# A minibinder against a response regulator from Actinomycetes

The surface we are going to look at belongs to a response regulator from Actinomycetes. It is the face of a helix and the loop beside it, which together form a hydrophobic patch bordered by charged and polar groups. A helical minibinder of 94 residues covered it. Every structure here was predicted, and every effect on binding was computed from those structures, with nothing measured.

Here is the target, possibly one domain of the full protein: MDTQDVLDRPARRRPPTVLLVEDEDDQRELVTVYLRRSGCEVISAPSAEAGLDLIEGVDLDLAVVDLRLPGMSGWTLSSALHERDPRCPIVVTSVLDLESYPPAHTALPKPFSIGQLRTALGRLLPHWSPT

And here is the starting binder: RKLSEEELFEEARLLFVKFKLFKRAGPDSYKKFIENMEDDELEDFIFIALSILDFLLKLDYEDFPFFKNKEEYDEFIDFIKELLDFAFFVRERR

Predicted complex (target, then binder):
């Protein structure tokens, strides 16, 4: 009753739920603010393991994953998220030049602006509006 | 466009976080950040950065909970000026 219609009409649907995994507190806060200003509900975690625990039973719309994480790497996390739901887009971030990106992922090199983030959201979430 | 005092405090804090990130990434890292902005985002950024600069200059470093000392406050002000100079340069070339 509410699945097809809600997914196709963002104004009647809950805000997109976004997982953010970033180990550095200041960076995690900055990106959380960017995502919330962009109309998203944010589940933020300081590690891949914590992130995976927090999304159990959650319908995740998008993930933003730092490639350099302590413990489980962002590369491993991205693979796990893809296996969990191949339809959930993944944005990978890093301060390093990446020679290649996993084929299913959008790259967002640090430092990025809120505008660059919103451009990625618009491409990856077809019913998302920047305002 | 008008920013409230609370909005100015928050924007200054967020820019200070970026300042720390740019320091770790290298002295010219902010340039790529500016160059990658679209025209309307660049104009908004310039307005916000000018507003933050004016706000900082009217107060003392002790009025902000995120500066360790006056030197860090002075460094941040110098950074904002440098950031604005480059942002103006980029805008003029568009």

The binder's helix 1 laid L14, V17 and K18 against target L30, while its E11, R13 and K20 formed salt bridges with target R37, E29 and D26, respectively. Along the target's loop, binder F22 rested on P111 and binder F33 on F112 and S113, and E41 reached in from helix 3. Each step made one or more substitutions in the best design so far and was compared with it.

## The target's helix and its neighbouring loop

We begin with E10V+E11Y+L14M, which, per the prediction, appeared to compromise binding severely. In helix 1, E10 had grazed target V33 and R37, E11 had paired with R37, and L14 had rested on L30 and V33. The variant could not be placed reliably on the target, so there were no new contacts to read. Losing the salt bridge was a plausible cause, though the substitutions were not separated here.

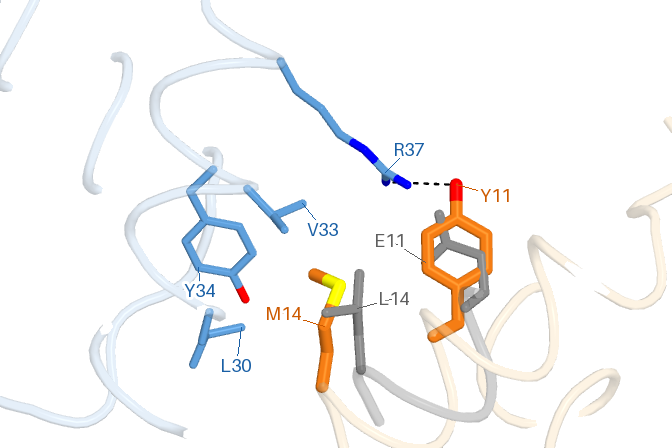
L14M and E11Y near target L30, V33, Y34 and R37, with old side chains gray, new ones orange and target residues blue. The close-ups each come from a single predicted structure, whose polar contacts are dashed; the description keeps to bonds found in a majority of the models.

Step 2 was E41S, and here was the deal: it was predicted to bind the target far worse. E41 had hydrogen-bonded to target S113 and the backbone of G115, where the loop runs into a helix. A helix's first turn exposes backbone NH groups, which suit a carboxylate. Serine, short and neutral, probably could not stand in, and no dependable complex emerged.

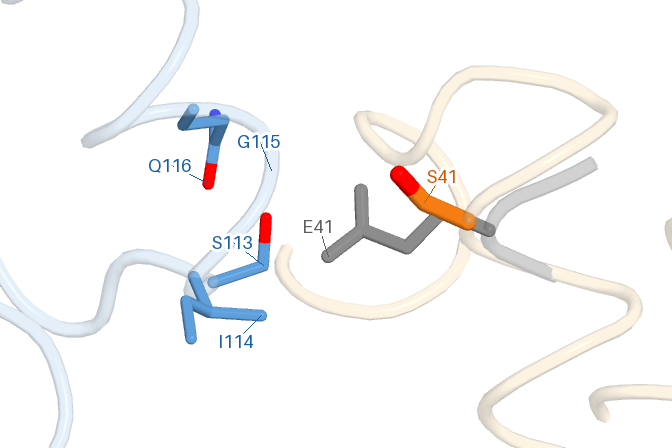
E41S beside target S113, I114, G115 and Q116.

Step 3 made E41R, and binding-wise the modelled variant was badly impaired. Its position on the target became uncertain. Arginine had the length to reach target S113 and G115, but it is a positively charged hydrogen-bond donor, presumably a poor replacement for a negatively charged acceptor.

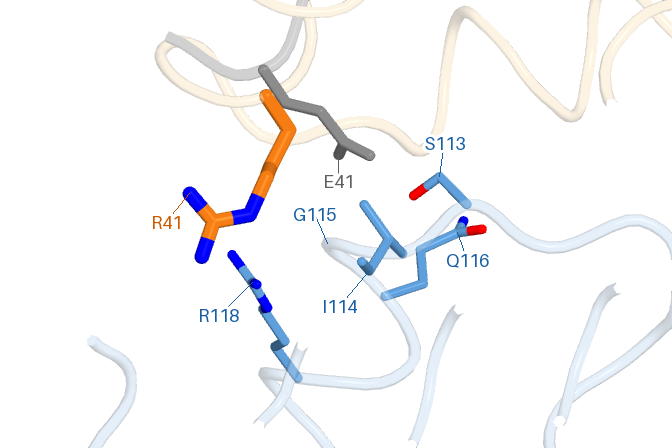
E41R with target S113 through Q116 and R118.

Step 4, R13Q+F33L+E41K, appeared to weaken computed binding greatly. It removed the charge that paired with target E29, shrank the helix 2 side chain lying on target F112 and S113, and reversed the charge facing target G115. Any of these could have mattered, and without a trustworthy structure we cannot divide the blame.

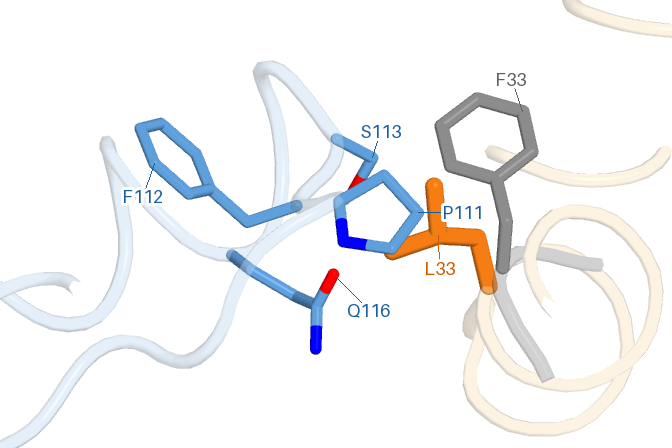
F33L near target P111, F112, S113 and Q116, with the variant laid onto the earlier design's pose.

## Around target Q27, S113 and R37

With L21T in step 5, the story was that predicted binding stayed about the same. In helix 1, L21 had leaned on target Q27. Threonine hydrogen-bonded to that glutamine and touched target P111, while binder L14 lost its contact with target V33. The gains and the loss may have cancelled, and the substitution was not kept.

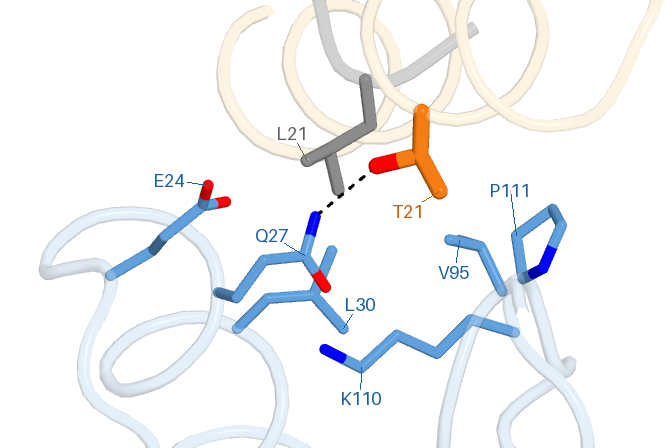
L21T among target Q27, L30, V95, K110 and P111.

Step 6 was E41A, and in terms of expected binding it was greatly impaired. Alanine's methyl group cannot make the hydrogen bonds that glutamate had made to target S113 and G115, and the binder found no convincing placement. Since alanine adds neither bulk nor charge, this suggested that simply losing the glutamate was costly.

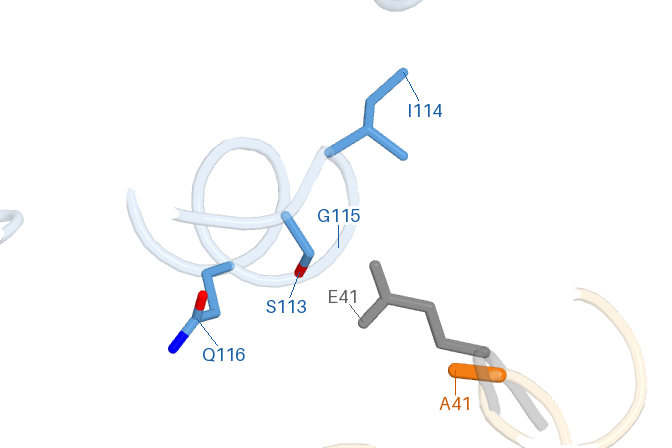
E41A next to target S113, I114, G115 and Q116.

According to the calculation, E41I in step 7 appeared to damage binding heavily. The arrangement of the complex was again unresolved. Isoleucine offered more hydrophobic surface than alanine, but that apparently did not pay for leaving the polar groups of target S113 and G115 without their partner.

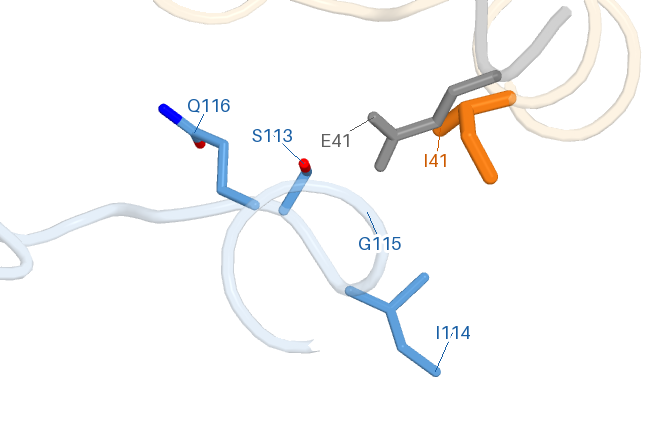
E41I facing the target stretch from S113 to Q116.

Step 8 brought E11Q, a variant predicted to bind far worse. Glutamine is nearly the same size as glutamate and can still hydrogen-bond, but it cannot form the salt bridge that E11 had made with target R37. No reliable binding geometry remained, which pointed to the negative charge itself as important.

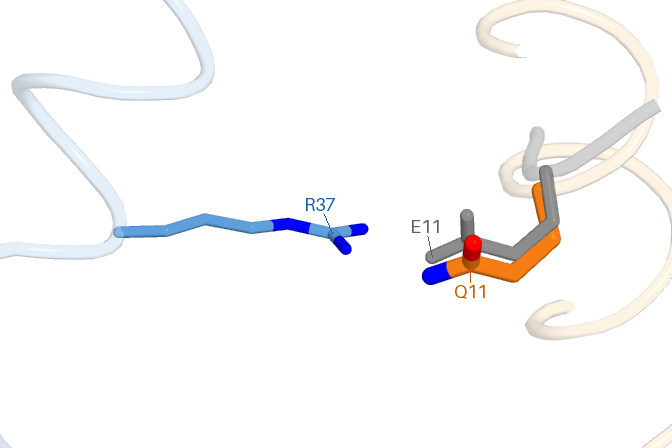
E11Q and target R37.

Step 9 combined E11L+L21K+E41F, and binding-wise the prediction was much poorer. Hydrophobic side chains replaced the glutamates facing target R37 and S113, and a lysine replaced the leucine on target Q27. The model gave no credible new contacts. Both glutamates had already proved sensitive, so this told us little about the lysine.

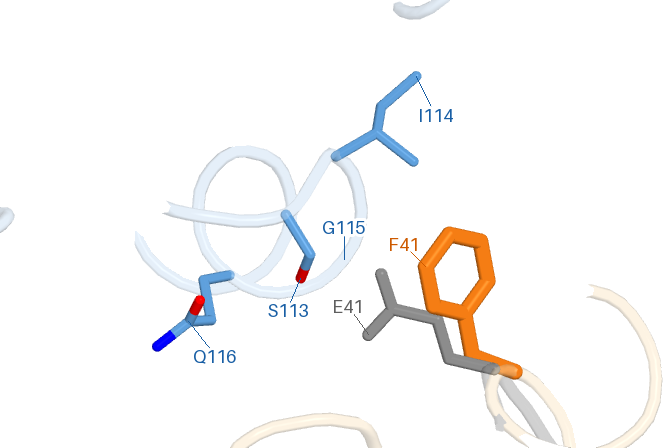
E41F near target S113 through Q116, with the variant superimposed on the earlier design's pose.

Step 10 took E41F alone, and in the model it appeared to compromise binding severely. An aromatic ring could not reproduce the hydrogen bonds to target S113 and G115, and the binder's placement was uncertain. This substitution was therefore enough for a large loss even without its companions from step 9. The starting binder remained the best design so far.

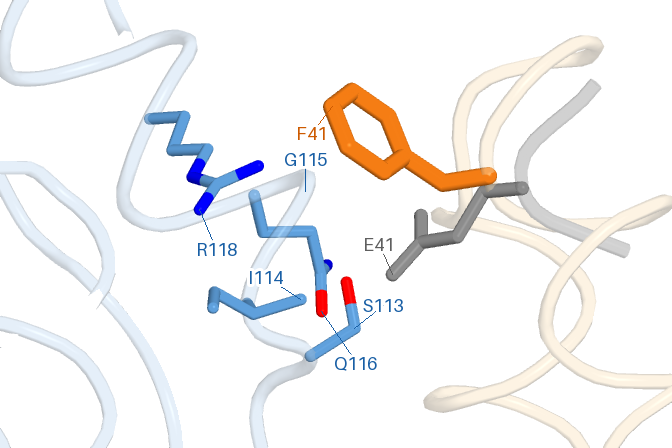
E41F alongside target S113, I114, G115, Q116 and R118.

## The charged borders along binder helix 1

So here was the deal with R24E, step 11: it was predicted to bind the target far better. Binder R24 had only brushed the target's E24 and Q27. The new glutamate settled against target V95, while binder V17 gained contact with target Q27 and binder L21 with target P111. Target R68 lay nearby, so reversing the charge may have relieved repulsion and let the helix sit more snugly. R24E was carried forward.

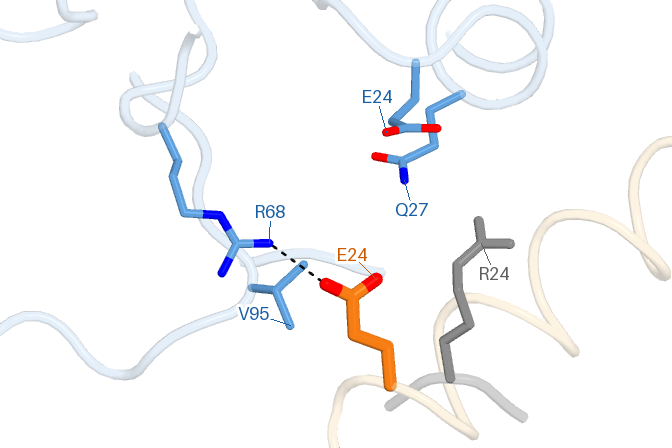
Binder R24E among the target's E24, Q27, R68 and V95.

Step 12 was E11R, and computed binding was strongly impaired. The salt bridge with target R37 gave way to positive charges sitting close together, and an added contact between binder K18 and target L30 did not compensate. Taken with E11Q, this argued that position 11 needed its negative charge, and E11 stayed.

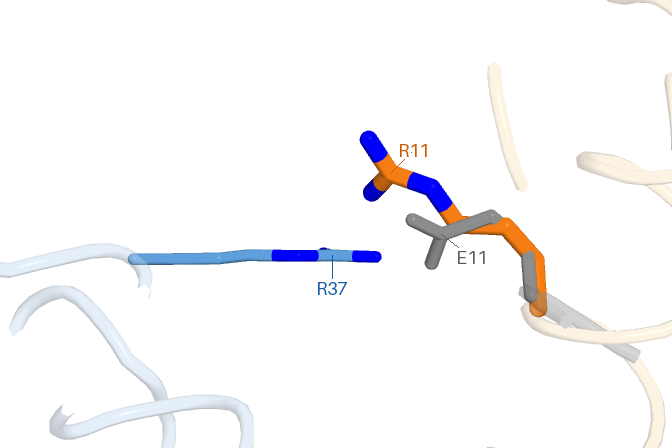
E11R opposite target R37.

Per the prediction, E10L in step 13 appeared to boost binding. In the best design so far, E10 had formed its own salt bridge with target R37, whereas leucine only skimmed target E29 and R37. The contacts did not explain the gain, though binder E11 was still available to pair with that arginine. E10L was kept alongside R24E.

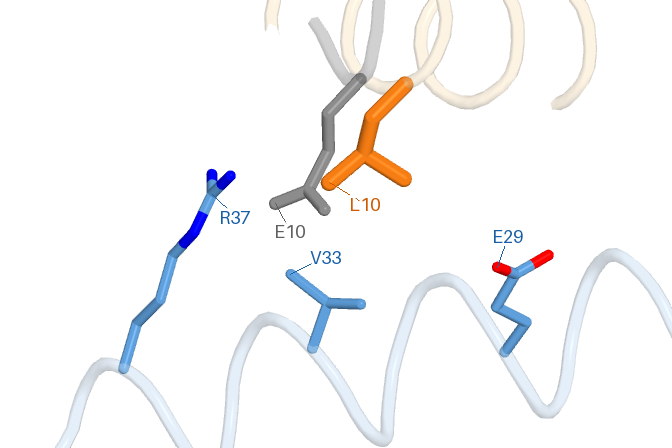
E10L near target E29, V33 and R37.

## The hydrophobic patch and its rim

For step 14, L14W+M37N+E41K, the upshot was far worse predicted binding. Tryptophan kept leucine's contacts with target L30 and V33 and extended to R37. In a binder loop, N37 lost the faint contact methionine had made with target S113, and K41 lost the hydrogen bonds to target S113 and G115. Binder R13 gained a salt bridge with target D26. The earlier steps made E41K the likeliest culprit, but tryptophan was never tested alone. None of these was retained.

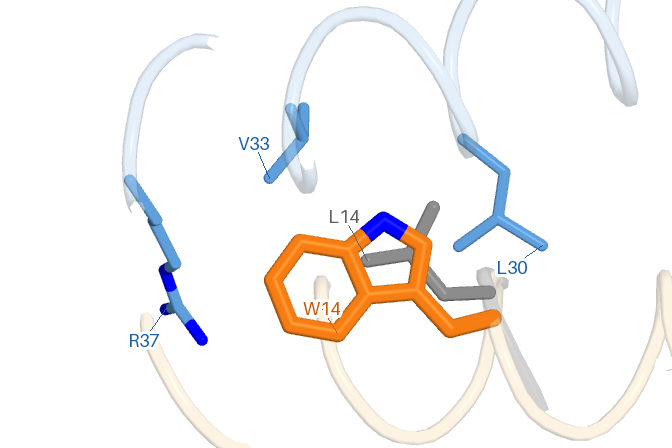
L14W against target L30, V33 and R37.

Step 15 made K18I+L21Q+F22I in helix 1, and binding-wise the modelled variant was improved. K18 had hydrogen-bonded to target Y34, whereas isoleucine nestled against target L30 and P111. L21 had touched target Q27 and P111, whereas glutamine hydrogen-bonded to Q27 and lay along K110. I22 preserved phenylalanine's contact with target P111, and binder L14 picked up target E29.

A hydrophobic side chain in the patch and a polar one at its edge made chemical sense, but the credit belonged to the set. All three were carried forward.

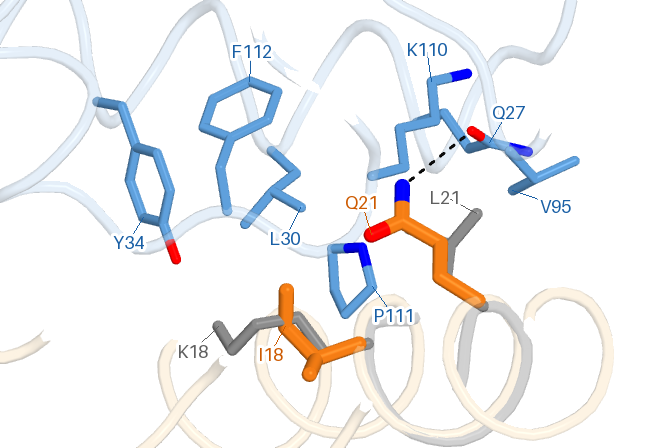
L21Q and K18I with target Q27, L30, Y34, K110 and P111.

Step 16, R13N+S29M+F33I, appeared to cut computed binding sharply. R13 had paired with target E29, and in helix 2, S29 had touched target P111 while F33 covered P111, F112 and S113. The variant had no well-defined place on the target. The lost charge, crowding by methionine or the missing aromatic ring could each have contributed.

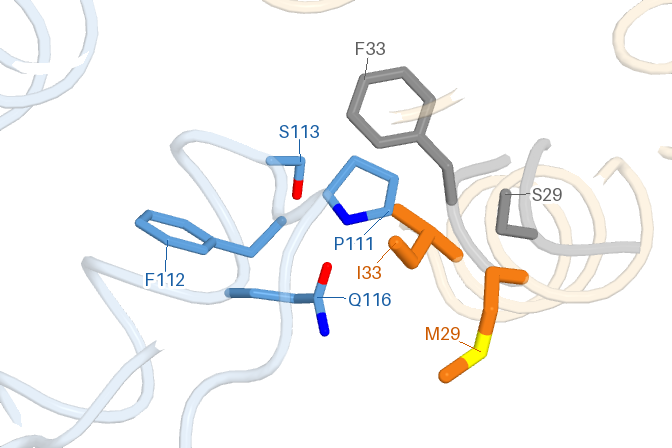
F33I and S29M near target P111, F112, S113 and Q116, with the variant overlaid on the earlier design's pose.

Step 17 gave us N36R, a variant expected to bind about the same. This helix 2 position lay against target Q116 both before and after, while binder L14 lost its contact with target E29. The longer, charged side chain seemed to find no additional partner, and N36 stayed.

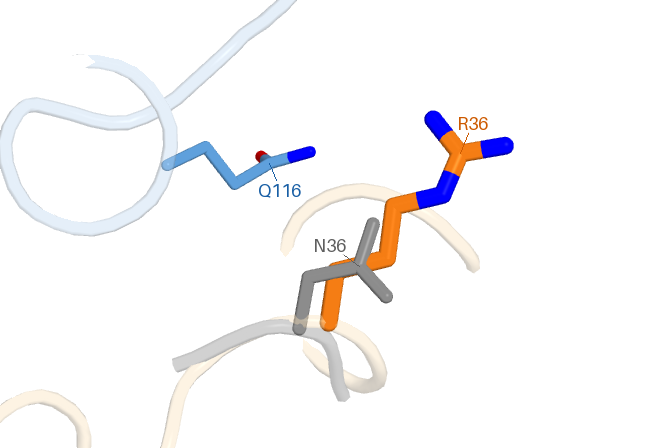
N36R beside target Q116.

Step 18 was I22E+E24L+E41D, and its predicted binding was impaired. Glutamate at binder position 22 lost the contact with target P111. Binder E24 had by now formed a salt bridge with target R68, and leucine gave that up while still touching V95. E41 had hydrogen-bonded to target S113 and the backbone of I114 and G115, but aspartate scarcely reached G115.

Elsewhere, binder Q21 gained target P111 and binder L14 lost target E29. Aspartate's lost hydrogen bonds suggested that length mattered as well as charge, although its share of the outcome was not isolated. The set was dropped.

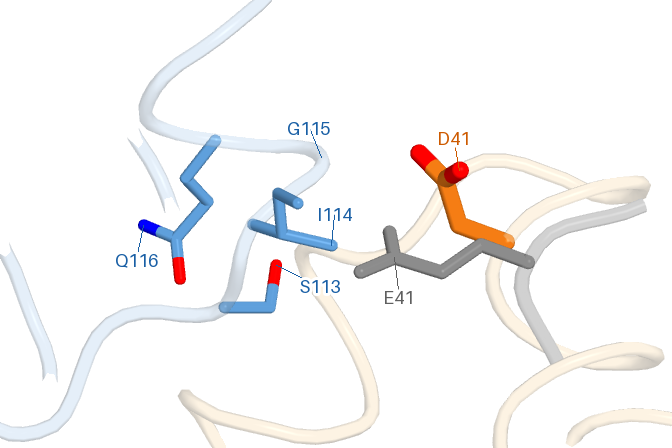
E41D with target S113, I114, G115 and Q116.

By the calculation, L10H+K20Q+S29F in step 19 appeared to compromise binding greatly. Histidine made a hydrogen bond to target E29, while binder R13 switched its salt bridge from that glutamate to target D26. Binder K20 had paired with D26, but glutamine held no steady contact, and F29 touched target P111 as serine had. Disturbed charge pairing was one possible cause and the ring's bulk another, and none of these substitutions was kept.

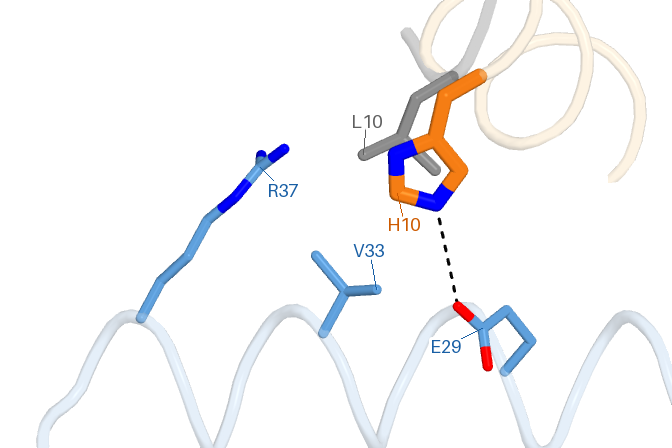
L10H near target E29, V33 and R37.

## The interface as a whole

The best design overall came from step 15. It carried E10L+K18I+L21Q+F22I+R24E and was predicted to bind far better than the start, with a confidently modelled interface.

Here is its sequence: RKLSEEELFLEARLLFVIFKQIKEAGPDSYKKFIENMEDDELEDFIFIALSILDFLLKLDYEDFPFFKNKEEYDEFIDFIKELLDFAFFVRERR

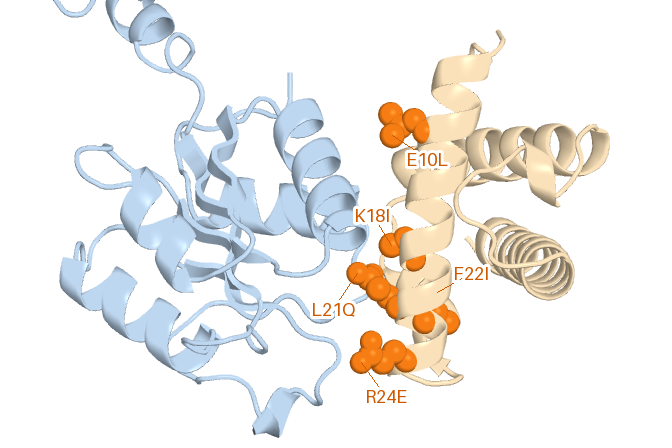
The whole final complex, with the target pale blue, the binder pale orange and the side chains that differ from the start as orange spheres.

So what did this target want from a binder? Most clearly, the predictions favored glutamates at binder positions 41, 11 and 24. E41 met target S113 and the backbone of I114 and G115, E11 paired with target R37, and E24 lay on target V95 and paired with R68. Single substitutions supported each of these.

In the middle, they favored hydrophobic side chains, with binder L14, V17 and I18 around target L30, and I18, I22 and F33 around target P111, next to the small S29. At the rim, they favored binder R13 and K20 opposite target E29 and D26, and Q21 opposite target Q27. That evidence came from contacts and combined substitutions, so it was less specific. Leucine was also preferred to glutamate at binder position 10, for unclear reasons.

The changes to avoid, on these predictions, were replacing E41, neutralizing or reversing E11, and putting arginine back at position 24, near target R68.